Q: A loop glutamate, paired with an arginine from the antibody, marks this site on a bacterial 4Fe-4S ferredoxin-type domain-containing protein.

The target is: MAHVDENNPKILIDLDKCTGCLNCQLICSFTYNEVFNPDLAKIRIIRTEDDGKAARFDEDCLQCSICADYCVYGALTRVEAP

The starting antibody Fv is: VH: QVQLVQSGAEVKKPGSSVKVSCKASGGSISDTATSWVRQAPGQGLEWMGWIKLKYDVENYAQKFQGRVIITADESSNTAYMELNSLKSEDTAVYYCAKEPPSELYPFSLGLHRGFAIWGQGTMVTVSS VL: DIVLTQTPLSLPVSLGDQASISCRSSQSLVYSYGKTYLHWYLQKPGQSPKLLIYKVSNRASGVPDRFSGSGSGTDFTLKISRVEAEDLGVYFCSQGVQTLRITFGAGTKLELK

The two are predicted to dock like this:
């Protein structure tokens, strides 16, 4: 079921579509730091038991939405403005 | 090669607002974040906030939150800083500043190499 | 808020002297991979600030090699090996850790004795 994280309300999260590829973390890290290191990203994809996944945004996320642009599976999409 | 040209000096009364423009040439206003920095006479530099137009993201210093609005218009290649509810202590030179654009990192937030590009400054005087 | 404290606030020199300006941060500026976004600017009278050093030790384009930056953690230094007349003015350090809040030191005025 799709949901929104309070720390980035511009991104709709649908974890059923997430493959765990971490492209979102890599591009986020590169955008902020010019380094490909998933530990520096403002979005984190966390593996849970039974192949489950969780997604969180850090509270200092600037909400640039580039993570959705690099999610080719539709797990992260931009929330349409009214 | 990017150049920033700001609007002219302004004299304002307390309680009014001022809007300073910063026009880019030799590059796009949206290539890197545009910051606004002020300097009261005889004082140091004070960062006010920035806009990254490409991502529609703004960030403001806490001191100015609620009083400052930073915007940009890609069609005119111009950034703006509006400061509301002016007080005499807002008398200062206001600068726009940017990092140089990077061909390797066109989508970077652009805050890693410091402000190499500055406008000429706009004096805003607030007096009764 | 990260506070940057510069010392001295005024540095009288003779031309040809070595000069050293300190910038101390209220908290560590070391990021997890050693990146530190501490920069130095020179503002000459009547001019906009100009970037001298970025990320602690990297000289900006056109900056002479008599300028060098160093430091880590909370303590940073700008050195001028031989002061020239064009070097006079006010030096500011700044930081922008993760770009959320940018702060400046109060400045160090480099002036003739």
């Amino acid at each position: 079921m799709a949901h929104v994280d309070e720390n980035n309300p511009k991104i709709l999260i649908d974890l059923d579509k997430c493959t765990g590829c971490l492209n979102c973390q890599l591009i986020c890290s590169f955008t902020y730091n010019e380094v490909f290191n998933p530990d520096l990203a403002k979005i984190r994809i966390i593996r849970t038991e039974d192949d489950g996944k969780a997604a969180r945004f850090d509270e200092d996320c600037l909400q640039c939405s580039i993570c959705a642009d690099y999610c080719v599976y539709g797990a992260l999409t931009r929330v349409e403005a009214p | 090669q990017v150049q920033l040209v700001q609007s002219g000096a302004e004299v304002k009364k307390p309680g009014s607002s001022v809007k300073v423009s910063c026009k880019a040439s030799g590059g796009s206003i949206s290539d890197t974040a545009t910051s606004w920095v002020r300097q009261a006479p005889g004082q140091g530099l004070e960062w006010m906030g920035w806009i990254k137009l490409k991502y529609d993201v703004e960030n403001y210093a806490q001191k100015f939150q609620g009083r400052v609005i930073i915007t940009a218009d890609e069609s005119s290649n111009t950034a703006y800083m509006e400061l509301n509810s002016l007080k005499s202590e807002d008398t200062a030179v206001y600068y726009c500043a940017k990092e140089p654009p990077s061909e390797l990192y066109p989508f970077s937030l652009g805050l890693h190499r410091g402000f190499a590009i500055w406008g000429q400054g706009t004096m805003v005087t607030v007096s009764s | 808020d990260i506070v940057l404290t510069q010392t001295p606030l005024s540095l009288p020199v003779s031309l040809g002297d070595q000069a050293s300006i300190s910038c101390r941060s209220s908290q560590s500026l070391v990021y997890s991979y050693g990146k530190t976004y501490l920069h130095w600017y020179l503002q000459k009278p009547g001019q906009s600030p100009k970037l001298l050093i970025y990320k602690v030790s990297n000289r900006a384009s056109g900056v002479p090699d008599r300028f060098s930056g160093s430091g880590s953690g909370t303590d940073f230094t700008l050195k001028i090996s031989r002061v020239e007349a064009e070097d006079l003015g006010v030096y500011f350090c700044s930081q922008g850790v993760q770009t959320l809040r940018i702060t400046f030191g109060a400045g160090t005025k480099l002036e003739l004795k």

How do they meet?

A: Every structure and binding effect here is a computer prediction, not a measurement. Numbering is sequential along each chain; binder residues carry VH or VL, and unprefixed residues are the target's. VH Arg113 forms that salt bridge with Glu34, while CDR-H2 covers Leu62 and Cys64.

Q: The first design combines VH K54Y and VL Y33H. VH Lys54 has no steady contact; VL Tyr33 hydrogen-bonds to Asn37 and touches Leu40. Do they disrupt association?

A: No, predicted association is promoted, making this the running best. VH Tyr54 makes no steady contact, VL His33 meets Val35, and VH Ser102 and VH Ser108 gain hydrogen bonds to Glu34 and the Thr31 backbone, respectively. CDR-H3 may settle better, but neither mutation earns sole credit.

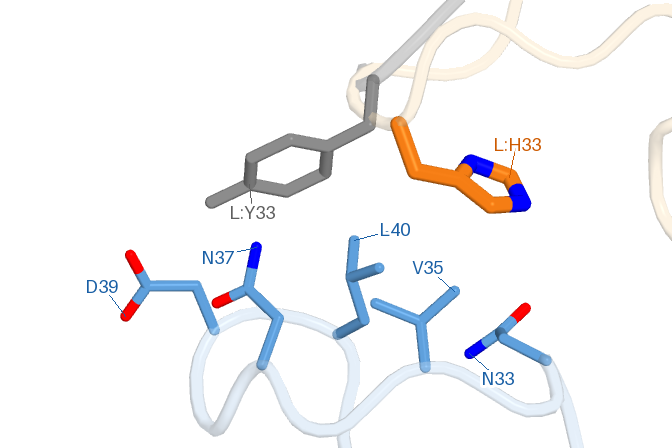
VL Y33H near target Val35, Asn37 and Leu40, with the old side chain gray, the new orange and the target blue. Here and below, any dashes link polar atoms that lie close in one sampled model; a bond that most other predictions lack is treated as absent in the text.

Q: VH Asn59 touches Leu62; VH Leu109 lies against Thr31, Tyr32 and Cys64, with a backbone hydrogen bond to Thr31. Give me a call on VH N59I plus VH L109N: keep, cut, or indifferent?

A: Cut; predicted binding worsens sharply, and no reliable pose emerges. A polar amide may poorly replace the packed leucine, though either mutation could be responsible.

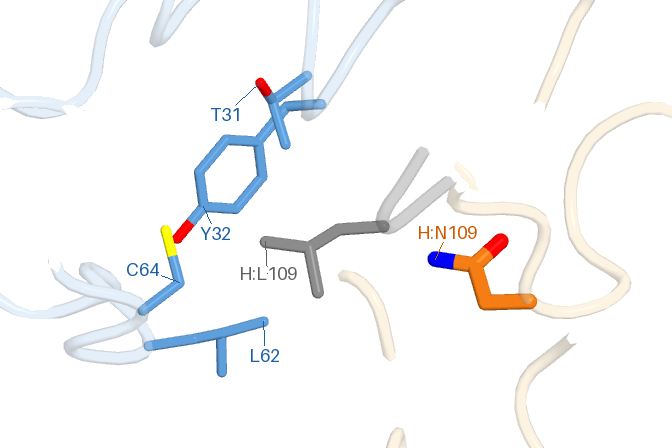
VH L109N, overlaid on the earlier pose, near target Thr31, Tyr32 and Cys64.

Q: I'm deciding whether to order VL L100V, where the leucine contacts Asp60 and Leu62. Does it bind better or worse than the running best?

A: Neither, it's predicted to be about the same. Valine keeps Leu62 and trades Asp60 for Tyr32, apparently an even exchange. Ties aren't carried forward.

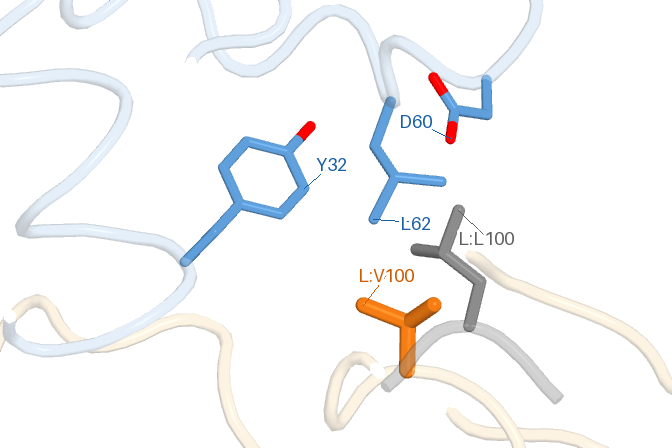
VL L100V beside target Tyr32, Asp60 and Leu62.

Q: VL Y37S with VL L100H replaces a tyrosine grazing Asn33 and that same leucine. Good idea or bad idea?

A: Neither, really. Modelled binding holds steady. VL Ser37 has no lasting contact and VL His100 keeps only Asp60, suggesting both positions are tolerant.

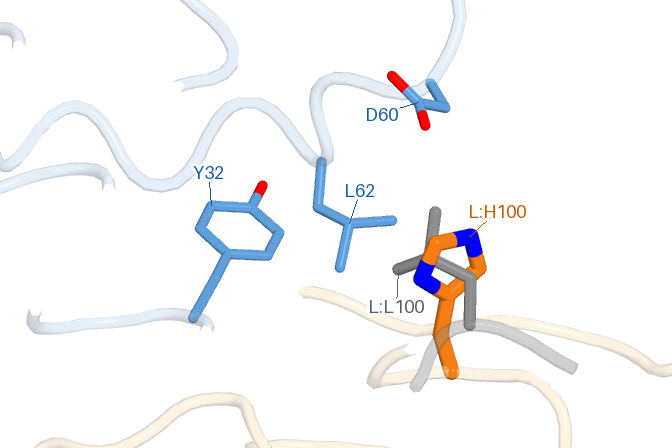
VL L100H beside target Tyr32, Asp60 and Leu62.

Q: Take VH D56E, VH Y105W, VL S32D and VL L100T. VH Asp56 grazes Lys10, VL Ser32 grazes Leu40, and VL Leu100 contacts Asp60 and Leu62. VH Tyr105 touches Phe30 and Glu34 and hydrogen-bonds to Thr31. Is association disrupted?

A: No, computed association is unaffected. VH Trp105 reaches Ile27 and Ile66, VL Asp32 hydrogen-bonds to Asn37, VL Thr100 meets Tyr32 and Leu62, and VH Glu56 still grazes Lys10. The added contacts bring no evident net benefit.

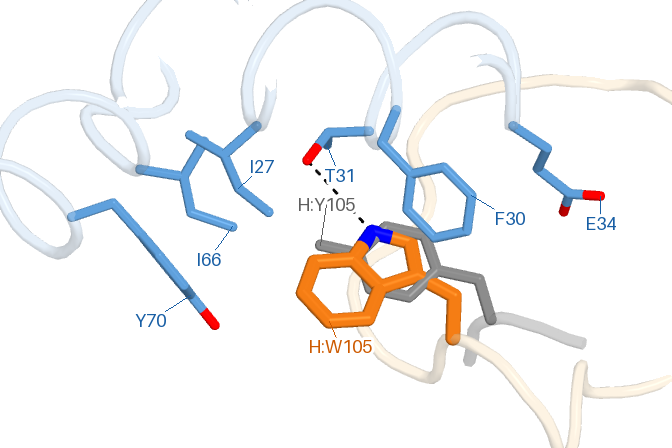
VH Y105W among target Ile27, Phe30, Thr31 and Ile66.

Q: VH N59V and VL L100F replace residues touching Leu62, the latter also Asp60. Keep, cut, or indifferent?

A: Keep; predicted binding improves, and both join the running best. VH Val59 only brushes Leu62, while VL Phe100 rests against Tyr32 and Leu62. Greater hydrophobicity plausibly suits this patch, though the contributions aren't separable.

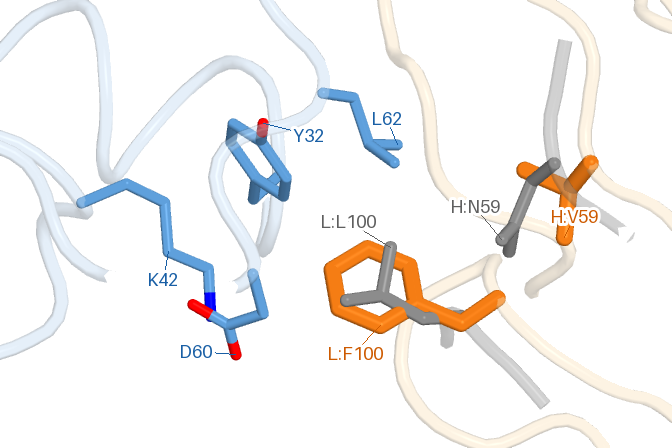
VL L100F and VH N59V near target Tyr32 and Leu62.

Q: Should I order VH G110W with VL F100L? VH Gly110 skims Thr31 and Tyr32; VL Phe100 contacts Tyr32 and Leu62. Better or worse?

A: Worse; predicted binding drops, so neither stays. VH Trp110 leans on Tyr32, VL Leu100 scarcely reaches Tyr32 or Leu62, and VH His112 loses Asn33. The bulky indole may displace its neighbours.

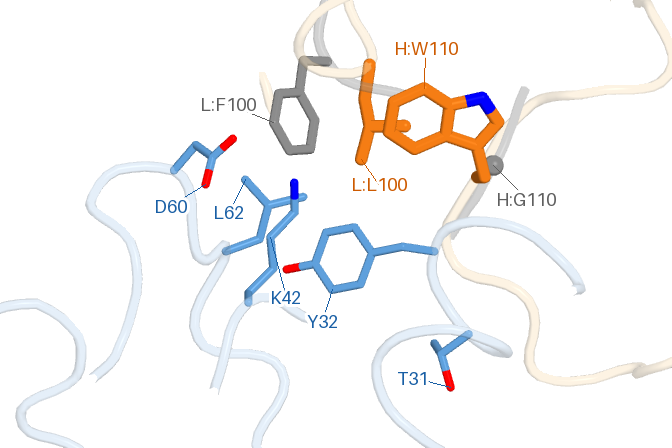
VH G110W and VL F100L near target Thr31, Tyr32 and Leu62.

Q: Now pair that same VL F100L with VH Y105F, whose tyrosine touches Phe30 and hydrogen-bonds to Thr31. Good idea or bad?

A: Neither; expected binding holds steady. VH Phe105 touches both without the hydrogen bond, which seems dispensable. VL Leu100 retains Tyr32 and Leu62, so a ring there isn't always needed.

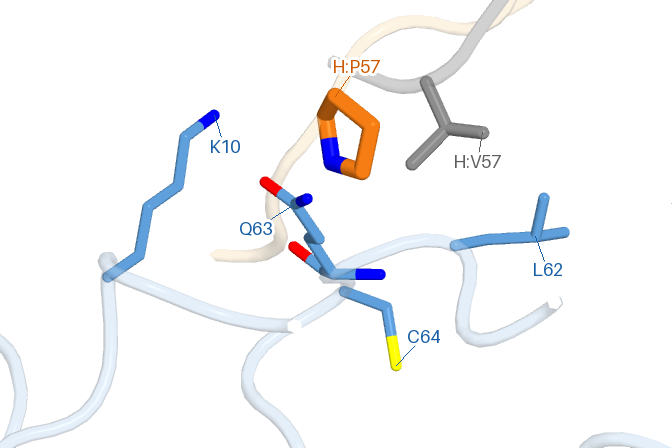
VH V57P near target Leu62 and Cys64, from a separate design.

Q: That separate design, which precedes the VH Y105F pair and starts from the same running best, combines VH V57P and VH S108D. VH Val57 covers Leu62 and Cys64; VH Ser108 hydrogen-bonds to Glu34 and the Thr31 backbone. Do they disrupt association?

A: Yes, predicted association is severely disrupted, with no trustworthy pose. Proline may distort CDR-H2, and aspartate may repel Glu34. Neither design is carried forward.

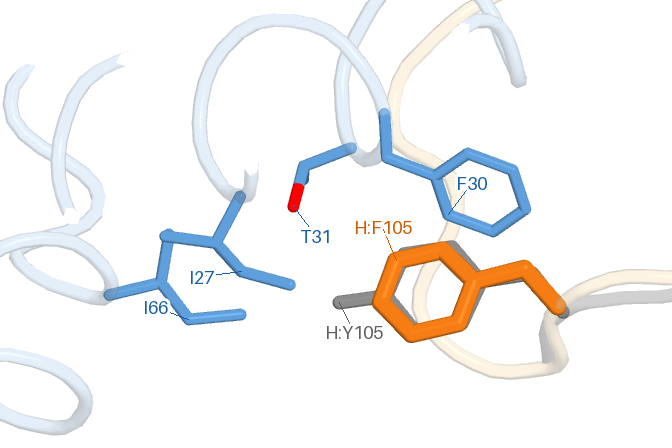
VH Y105F near target Phe30 and Thr31.

Q: Your call on VH Y105I alone, replacing the tyrosine against Phe30 and Thr31?

A: Indifferent; computed binding is flat. Isoleucine keeps Phe30, which VH Phe107 now also contacts, perhaps compensating for the lost ring.

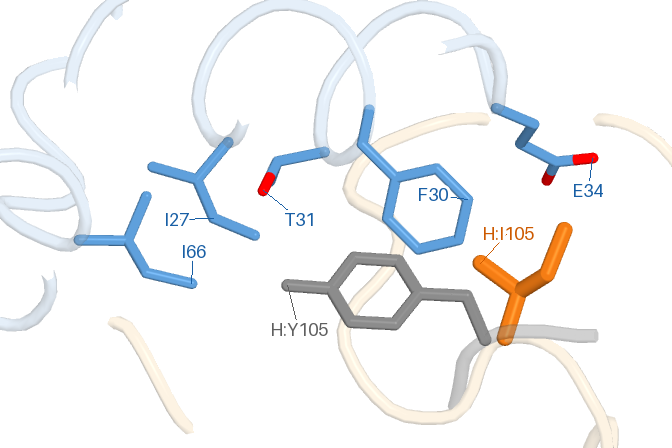
VH Y105I near target Phe30, Thr31 and Glu34.

Q: I'm considering VL V97D, where the valine has no steady target contact. Better or worse than the running best?

A: Better; predicted binding improves, and the mutation stays. Aspartate makes no steady contact either. Elsewhere, VL Thr99 gains Asp60, VH Tyr105 trades Thr31 for Glu34, and VH Leu109 trades Cys64 for Leu62. The effect is presumably indirect.

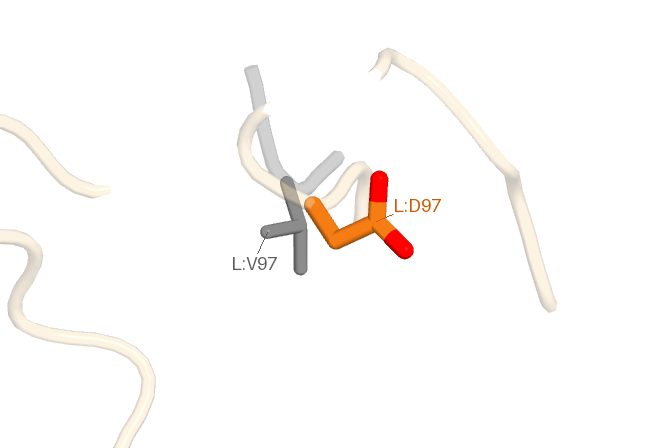
VL V97D, with no target residue close enough to draw.

Q: VH V57P alone, replacing the valine on Leu62 and Cys64: good idea or bad?

A: Bad idea; modelled binding drops steeply, so valine stays. Proline merely brushes Leu62, and VH Asp56 now bonds to the Leu62 backbone. Proline's constrained backbone probably rearranges the loop and spoils its packing.

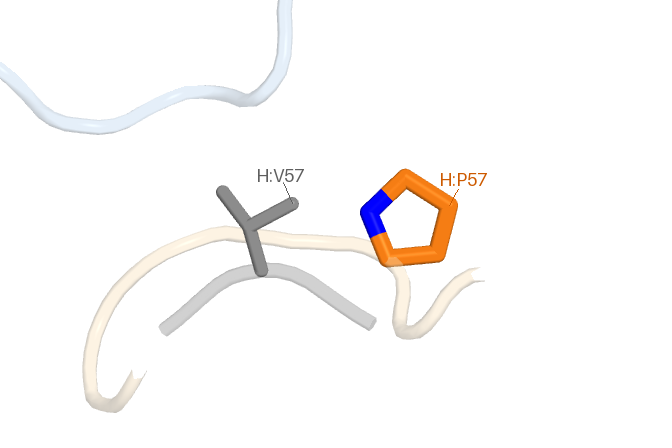
VH V57P, with the old binder overlaid on the new pose.

Q: VH Phe107 now only skims Thr31, and VL Ser32 skims Leu40. Do VH F107S and VL S32T disrupt association?

A: Yes, predicted association is badly disrupted, and both are dropped. VH Ser107 touches Phe30, VL Thr32 still skims Leu40, and VH Glu99 comes near the like-charged Glu34. The old contacts hardly explain this; the ring may support CDR-H3's shape.

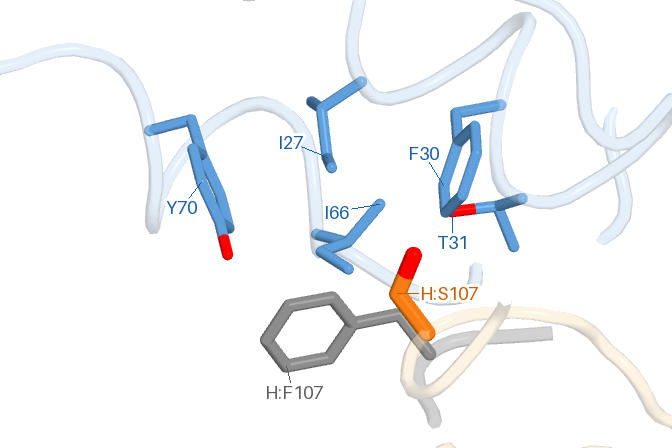
VH F107S near target Ile27, Phe30 and Thr31.

Q: VL His33 now contacts Leu40, and VL Phe100 contacts Tyr32. Keep, cut, or indifferent on VL H33Y with VL F100L?

A: Cut; computed binding worsens. VL Tyr33 only grazes Val35, while VL Leu100 retains Tyr32. Losing Leu40 may matter, but that change isn't isolated.

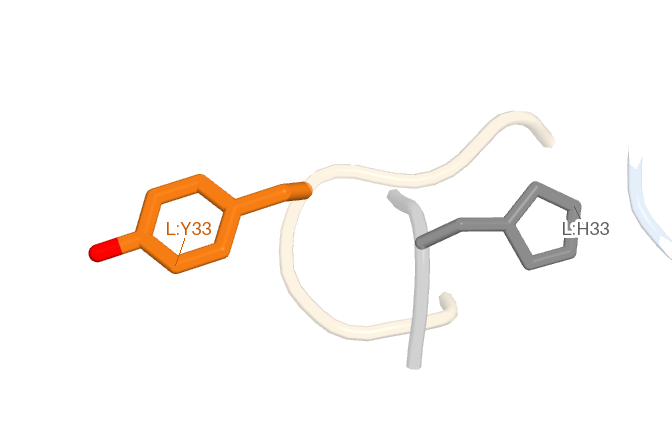
VL H33Y, with the old binder overlaid on the new pose.

Q: I'm weighing VH K52Y, P100E, L104E and H112Y together. Only VH His112 has steady contacts, touching Glu34 and hydrogen-bonding to the Tyr32 backbone. Better or worse?

A: Better; predicted binding improves, and all are kept. VH Tyr112 preserves that bond and lies across Tyr32, Asn33 and Glu34; the others still lack steady contacts. The larger ring may help, though credit belongs to the set.

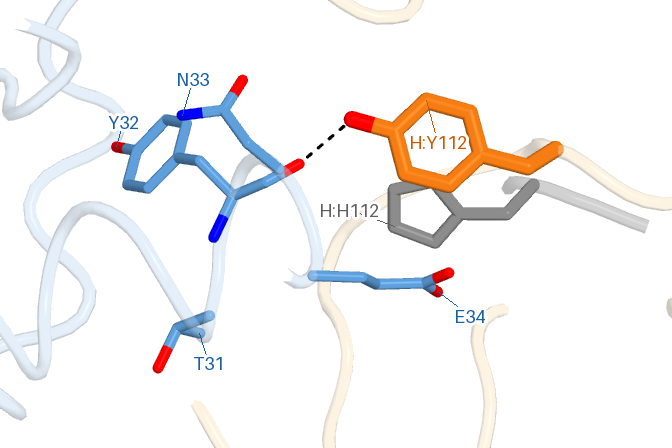
VH H112Y beside target Tyr32, Asn33 and Glu34.

Q: Which design is best overall?

A: That one, predicted to bind far better than the start, with moderate confidence in its interface. It carries VH K52Y, K54Y, N59V, P100E, L104E and H112Y, plus VL Y33H, V97D and L100F.

Its sequence is: VH: QVQLVQSGAEVKKPGSSVKVSCKASGGSISDTATSWVRQAPGQGLEWMGWIYLYYDVEVYAQKFQGRVIITADESSNTAYMELNSLKSEDTAVYYCAKEEPSEEYPFSLGLYRGFAIWGQGTMVTVSS VL: DIVLTQTPLSLPVSLGDQASISCRSSQSLVYSHGKTYLHWYLQKPGQSPKLLIYKVSNRASGVPDRFSGSGSGTDFTLKISRVEAEDLGVYFCSQGDQTFRITFGAGTKLELK

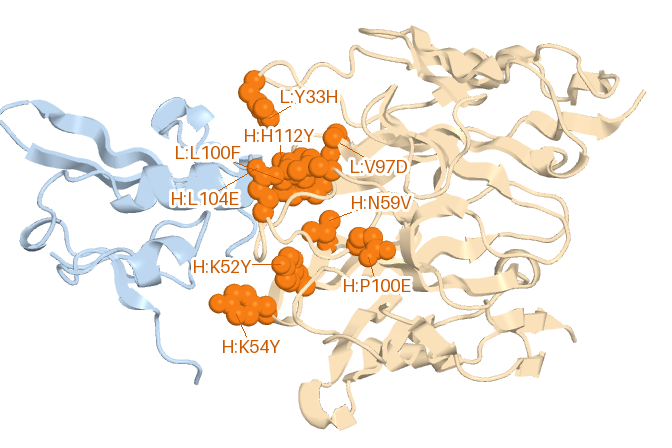
The final complex, target pale blue and binder pale orange, with changed side chains as orange spheres.

Q: What does this target want from a binder?

A: The predictions favor hydrophobic cover around Leu62, Cys64 and Tyr32, from VH Trp50, Tyr55, Val57, Val59 and Leu109, plus VL Phe100. Glu34 takes a hydrogen bond from VH Ser108 and a salt bridge from VH Arg113. VH Tyr112 and VL His33 belong to favored combinations, while VL Asp97 helps on its own. VH 105 and VL 100 tolerate several side chains.

The predictions argue against proline at VH 57 and, less certainly because the mutations come paired, against acid at VH 108, bulk at VH 110, and small polar residues at VH 107 or VH 109.